The binder covered a patch on a PAS domain-containing protein from an unclassified Leptolyngbya, where the target's N-terminal helical region lies beside a largely hydrophobic face of its β-sheet.

Target sequence: MMRIFAFLERDAILQQLIEGVIVTDVKGRITFVNDAASRLHGVAKLDVLPEDYSEMYHLYTEEGHPYPAAELPLSRAVLKDEVVKEARWRIRRSDGTEILVEGNARPVYDEQGRKIAAVLTLRAL

Starting minibinder: MDPVVAAMAFLLSDALDSLEEYYRNAVARGVPGAEELAEEVADFKERIARRLKEILAEHRRGEISPEEAMRRLKRLKKEMLRFALSLIEREEAS

A model of the two together, with the target as the first chain:
Amino acid sequence: MMRIFAFLERDAILQQLIEGVIVTDVKGRITFVNDAASRLHGVAKLDVLPEDYSEMYHLYTEEGHPYPAAELPLSRAVLKDEVVKEARWRIRRSDGTEILVEGNARPVYDEQGRKIAAVLTLRAL
Amino acid sequence: MDPVVAAMAFLLSDALDSLEEYYRNAVARGVPGAEELAEEVADFKERIARRLKEILAEHRRGEISPEEAMRRLKRLKKEMLRFALSLIEREEAS
């Protein structure tokens, strides 16, 4: 049976609703980690600052090197006000598994245009 | 305004915009049946966006706590998930 649209594009919209979510304050301190993000990382540490993201969440480049903390999508969003889309990295979980993820990061603004947070969304590939 | 509430509201609003854009593009491409689905999506988005704005306004005025605002946002998210799944089921049934 032929579908009207490519199901992958529609499934990506559904994924926005069930993805992992991490939120920071304006200094990049992690203040919220949802259940999906906790399952992807195997950890849900709060109060982690950008310089410690890669170490505390066990983040690696696609090539397998420790991800430079300042280059992480969430770091760029909170510290440089960048909107980062479809970035990829690896997570090494404490049980020894490693997964590839894809994510987006961006600053969050209040109604006066002031940055009040940054948010990362991510999913396993 | 609580930053987590703001971030979650933004994510829900972005998902609504993405859903509407998806079906609007299908109409522009002339996909059969897309106009009816796009109209349903537009109506749904309008209703959910209105409720989302109400939650944020009440929270900004201090009328509901960040915890209550998050509970209401999670309820909207569940409604959005149910709606999105219903669209998939109807498309697969055709």

Of the binder's three helices, the first ran across both parts of this patch, while the third met the target's helical region. All structures and binding effects here came from computation, not experiment.

## Mutant 1

The F10E, D14E and L85E changes were predicted to help binding. Binder F10 had rested against target R106, and D14 had hydrogen-bonded to target Q16. Both replacements formed salt bridges with R106, plausibly suiting its positive charge better. In helix 3, E85 gave up most of the leucine's contact with target L14. All three substitutions were carried forward as the current lead.

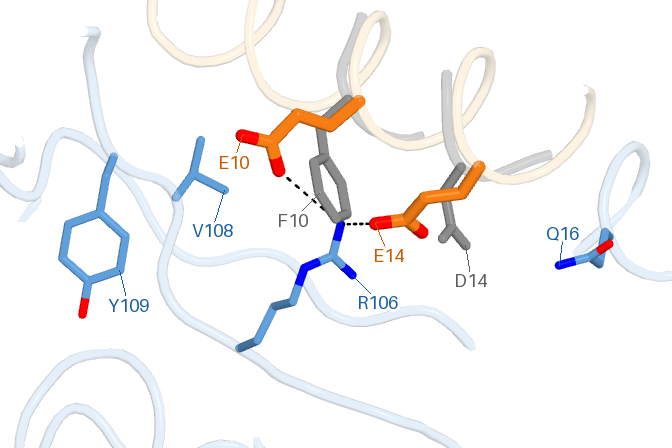
F10E and D14E near target Q16 and R106, with old side chains gray, new ones orange and target residues blue. Only one of the repeated predictions is pictured each time, with dashes for its possible hydrogen bonds; the text goes by what most predictions agree on, which may be fewer bonds.

## Mutant 2

With L37R on the binder, predicted affinity roughly matched the current lead. This helix 2 leucine had touched target I4, whereas arginine found no lasting partner, suggesting that the contact mattered little. The lead stayed.

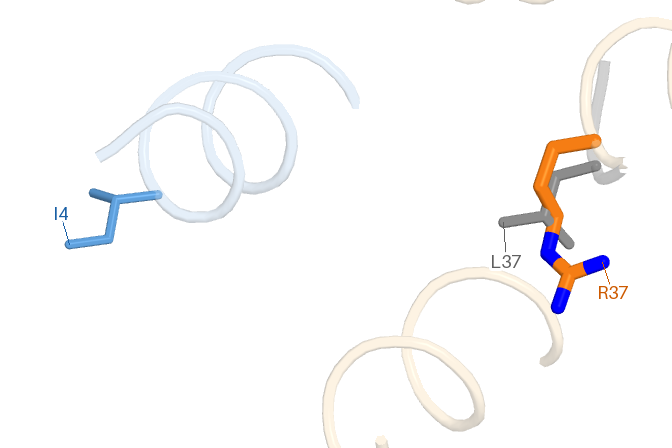
L37R and target I4.

## Mutant 3

The complex bearing A7L, E10Q, A34L and E91V was likely far looser than the lead's. The binder shifted, and its L7 kept target V119 but lost V23. The salt bridges from binder positions 10 and 14 to target R106 disappeared, and neither L34 nor V91 held a contact. Crowding at position 7 and lost charge pairing could both have contributed.

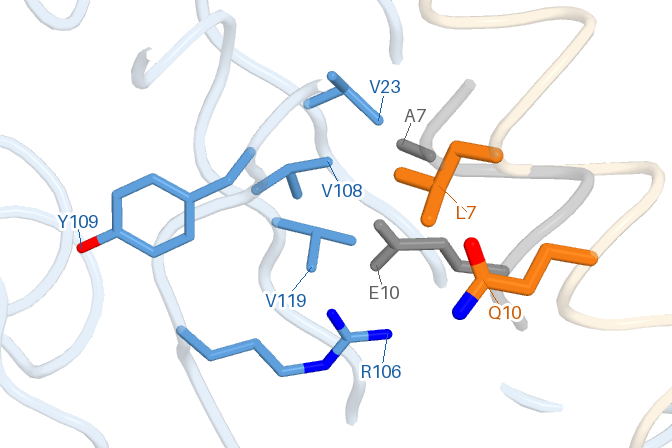
A7L and E10Q with target V23, R106 and V119.

## Mutant 4

The V4H, R29L and A34I changes were predicted to hurt binding badly. Binder H4 kept valine's contacts with target V23 and F32 and added a hydrogen bond to T31, while positions 29 and 34 remained peripheral. Elsewhere, binder S18 lost target Q16 and binder I88 lost target L14. A new hydrogen bond did not guarantee a better interface.

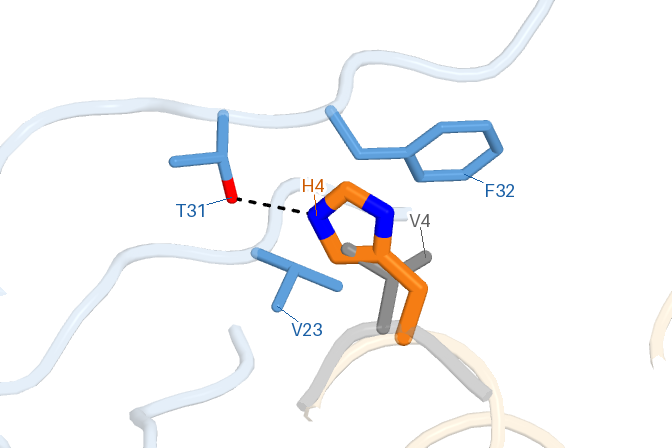
V4H with target V23, T31 and F32.

## Mutant 5

With A15S, L19R and P32L, computed affinity fell below the lead's. Binder position 15 moved from target L17 to Q16, R19 traded target I13 for a salt bridge with E9, and L32 only grazed the target. Binder Y22 also lost I13, so the new charge pair may not have repaid the lost hydrophobic cover.

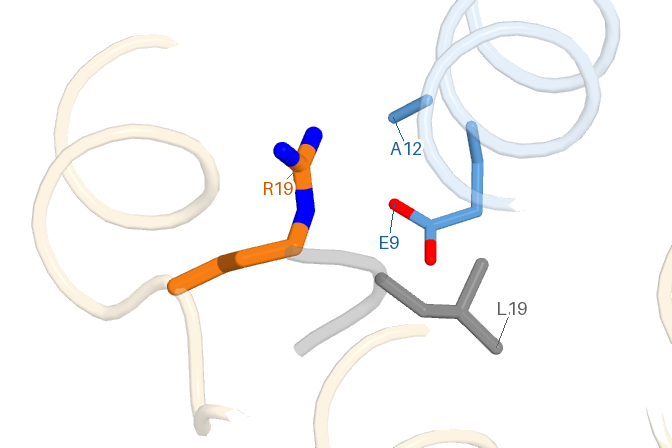
L19R with target E9 and A12, the old binder laid onto the new pose.

## Mutant 6

The complex bearing L37F was likely no different in strength from the lead's. Phenylalanine lay against target I4 just as leucine had. Together with the arginine result, this suggested a tolerant position, and the lead stayed.

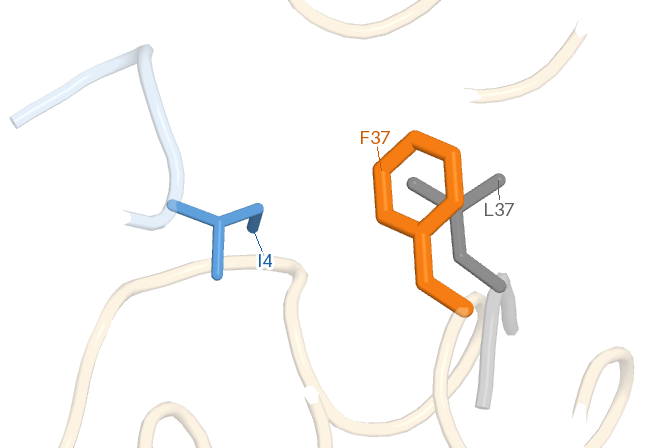
L37F beside target I4.

## Mutant 7

The S18N, L19M, L37R and K77R changes were predicted to improve binding. Three preserved existing roles: binder N18 hydrogen-bonded to target Q16, M19 covered target I13, and R77 hydrogen-bonded to the backbone of target L17. R37 again let go of target I4. These contacts did not explain the gain, but all four substitutions entered the new lead.

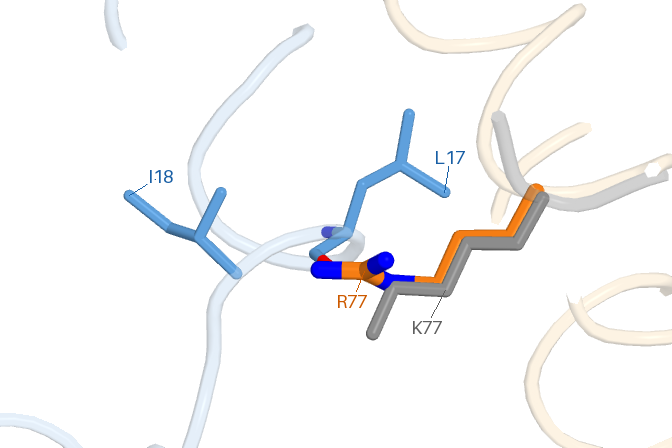
K77R with target L17 and I18.

## Mutant 8

With E10Q, Y22R, Y23Q and L81A, predicted affinity decreased. Uncharged binder Q10 could not keep the salt bridge to target R106. R22 met target I13 in place of E9 and A12, and Q23 lost an already faint contact. A81 was probably too short to replace leucine's packing against target L17 and I18.

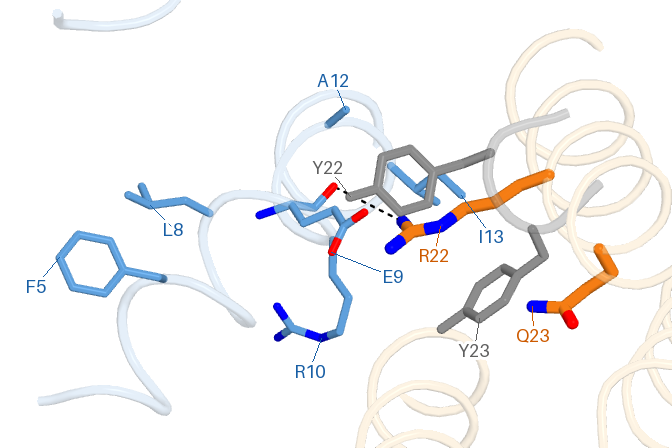
Y22R and Y23Q with target E9, A12 and I13.

## Mutant 9

The complex bearing A7E, L12I, M19F and A84V was likely much looser than the lead's. It could not be modelled reliably, so its contacts were unknown. One suspect was the charge introduced where binder A7 had sat against hydrophobic target V23 and V119, though the other substitutions could have contributed.

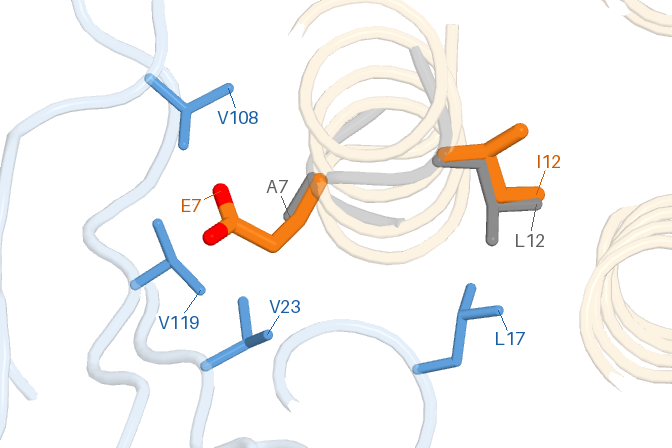
A7E and L12I near target L17, V23 and V119, the mutant laid onto the earlier design's pose.

## Mutant 10

The A7G change was predicted to weaken binding sharply. Without its methyl group, binder position 7 lost target V23 and V119 and only brushed V108. Glycine also tends to destabilize helices. Since this substitution came alone, it gave direct evidence for alanine here, and the earlier leucine and glutamate results were consistent with a snug, nonpolar site.

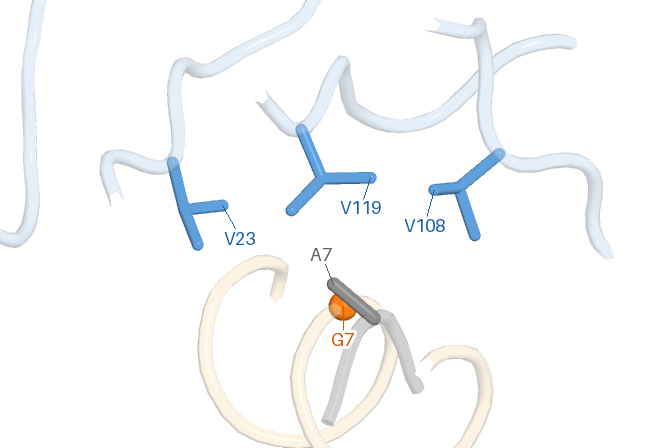
A7G with target V23, V108 and V119.

## Mutant 11

With L12N on the binder, predicted affinity increased. Leucine had only skimmed target L17, and asparagine had no persistent partner. Binder R77 gained a hydrogen bond to the backbone of target Q16, so the benefit may have been indirect. This mutant became the current lead.

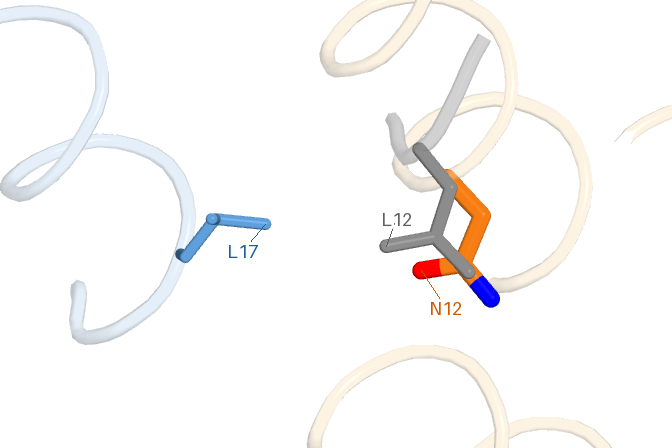
L12N and target L17.

## Mutant 12

The complex bearing V4H, M70E, E85V and E91V was likely far looser than the new lead's. Binder H4 lost target V23, and E70 largely withdrew from target F32, an aromatic ring better suited to methionine. V91 exchanged a salt bridge with target R10 for contact with A6, while position 85 stayed marginal.

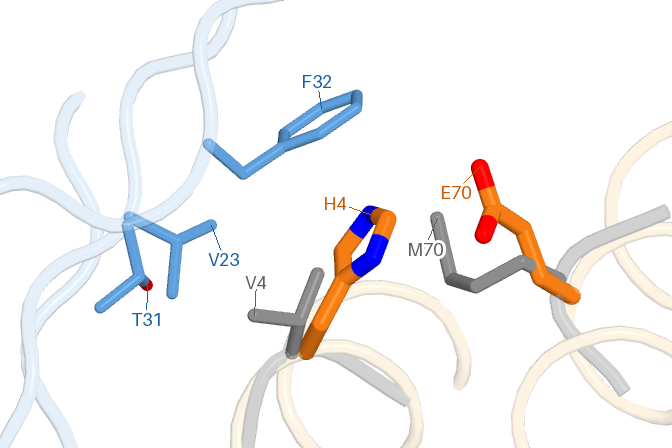
V4H and M70E with target V23, T31 and F32.

## Mutant 13

The A15E, M19S and I88V changes were predicted to damage binding severely, and no dependable binding arrangement emerged. In the lead, these binder positions had touched target Q16, I13, and R10 with L14, respectively. Shrinking two hydrophobic side chains while adding a charge may have undermined the grip on the target's helical region.

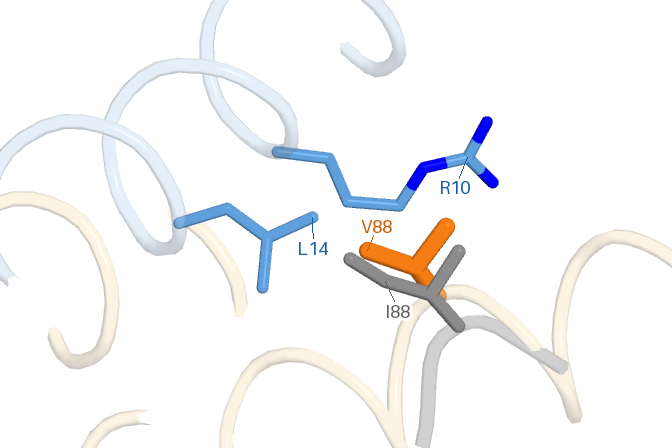
I88V with target R10 and L14, the mutant laid onto the earlier design's pose.

## Mutant 14

With V4I, L11F, Y22F and L81R, computed affinity dropped steeply. Binder F11 retained target V21 and T121, but I4 lost target V23 and R81 lost target L17. Lacking a hydroxyl, binder F22 could not keep tyrosine's hydrogen bond to the backbone of target A6, and it left E9 and R10 for a more hydrophobic set of neighbors.

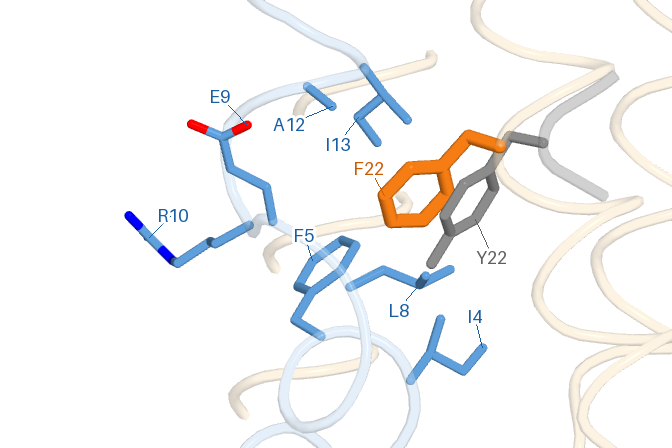
Y22F with target F5, L8, E9, R10 and I13.

## Mutant 15

The complex bearing A6T, E14K and Y22I was likely much looser than the lead's. Binder K14 lost the salt bridge to target R106, which a positive charge would be expected to repel. I22 still touched target E9 and I13 but lacked the backbone hydrogen bond, and binder T6 lost alanine's faint contacts.

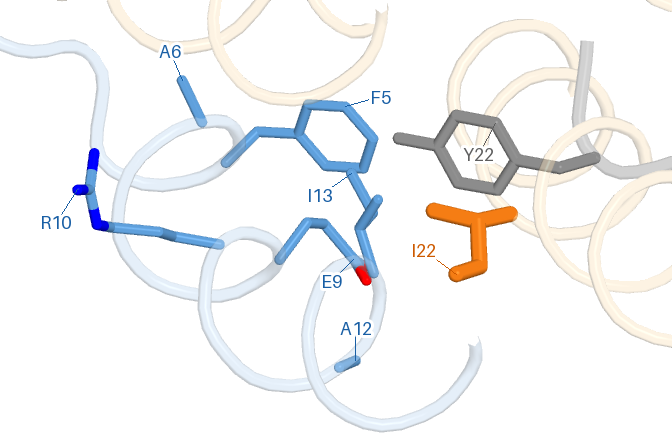
Y22I with target A6, E9, R10 and I13.

## Mutant 16

The E10S, M19V, R60K and R77W changes were predicted to hurt binding. Binder V19 and K60 kept their partners, target I13 and E111. However, S10 offered target R106 only a hydrogen bond, and W77 retained the backbone bond to target L17 but not Q16. Binder V4 and A7 also lost some sheet contacts, suggesting a poorer overall fit.

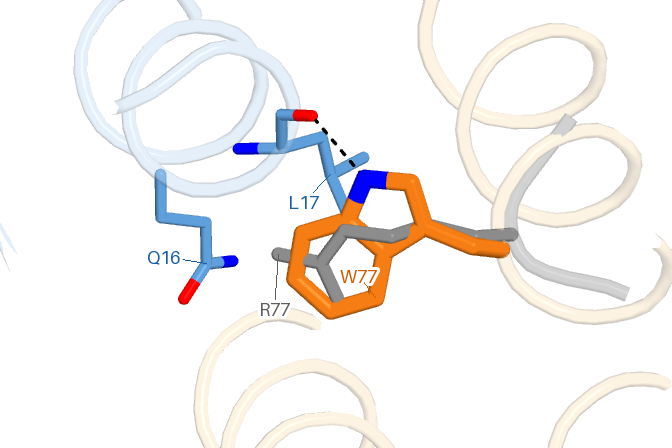
R77W with target Q16 and L17.

## Mutant 17

With V4W, Y22D and E85V, predicted affinity fell far below the lead's. Binder W4 still reached target V23 and F32, and V85 stayed marginal. D22 kept only target I13 from tyrosine's broad footprint, and its negative charge may have been unwelcome near target E9.

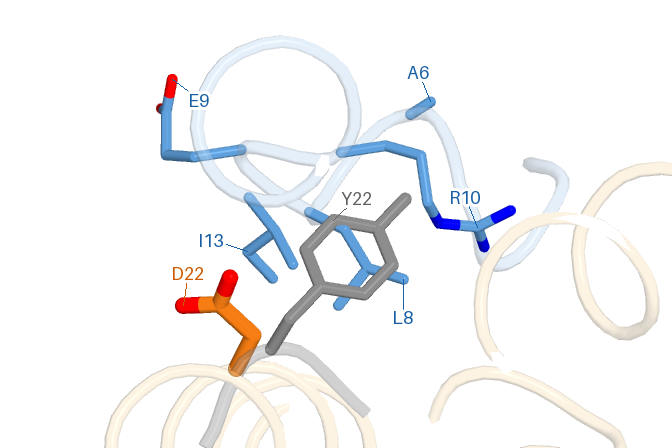
Y22D with target A6, E9, R10 and I13.

## Mutant 18

The complex bearing L81M, E91V and E92A was likely looser than the lead's. Binder M81 preserved contact with target L17 and I18, but V91 and A92 gave up their salt bridges to target R10. That lost charge pairing was a plausible cause, although methionine was never tested alone.

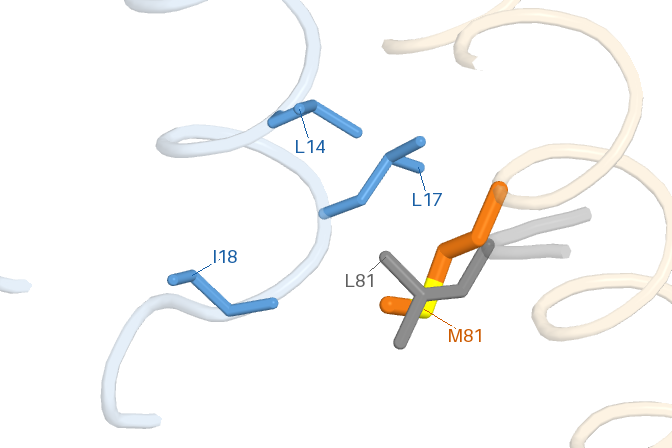
L81M with target L14, L17 and I18.

## What the target wants

Mutant 11 was the best design overall, predicted to bind far better than the start. It carried F10E, L12N, D14E, S18N, L19M, L37R, K77R and L85E.

Final sequence: MDPVVAAMAELNSEALDNMEEYYRNAVARGVPGAEERAEEVADFKERIARRLKEILAEHRRGEISPEEAMRRLKRLRKEMLRFAESLIEREEAS

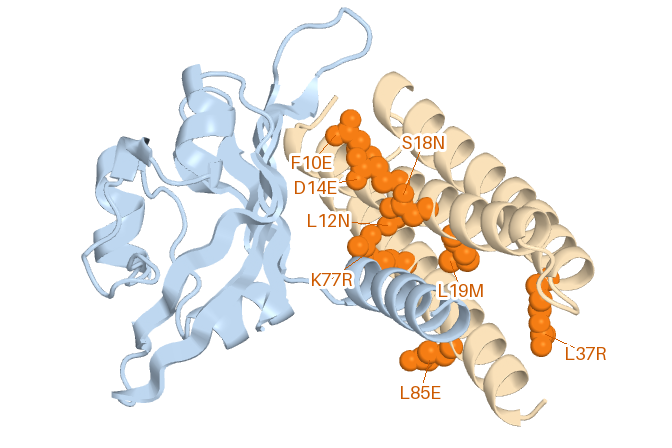
The final complex, with the target pale blue, the binder pale orange and side chains that differ from the start as orange spheres.

On the sheet, the predictions favored compact nonpolar residues: binder V4 against target V23 and F32, and binder A7 against target V23 and V119. Binder L11 and M70 completed that hydrophobic cover. On the helical region, they favored binder M19 over target I13, L81 over target L17 and I18, and I88 over target L14, with Y22 supplying both a broad ring and a hydrogen-bonding hydroxyl.

Around these, the favored designs placed binder E10 and E14 by target R106, and binder E91 and E92 by target R10. Binder N18 and R77 provided hydrogen bonds around target Q16 and L17. Binder position 37 was tolerant, and position 12 did better with asparagine than leucine.

The predictions argued against neutralizing or reversing those glutamates, replacing V4 or Y22, and putting charges into the hydrophobic contacts. Those warnings came from combined substitutions, so the firmest single-position advice was to keep binder A7 rather than shrink it to glycine.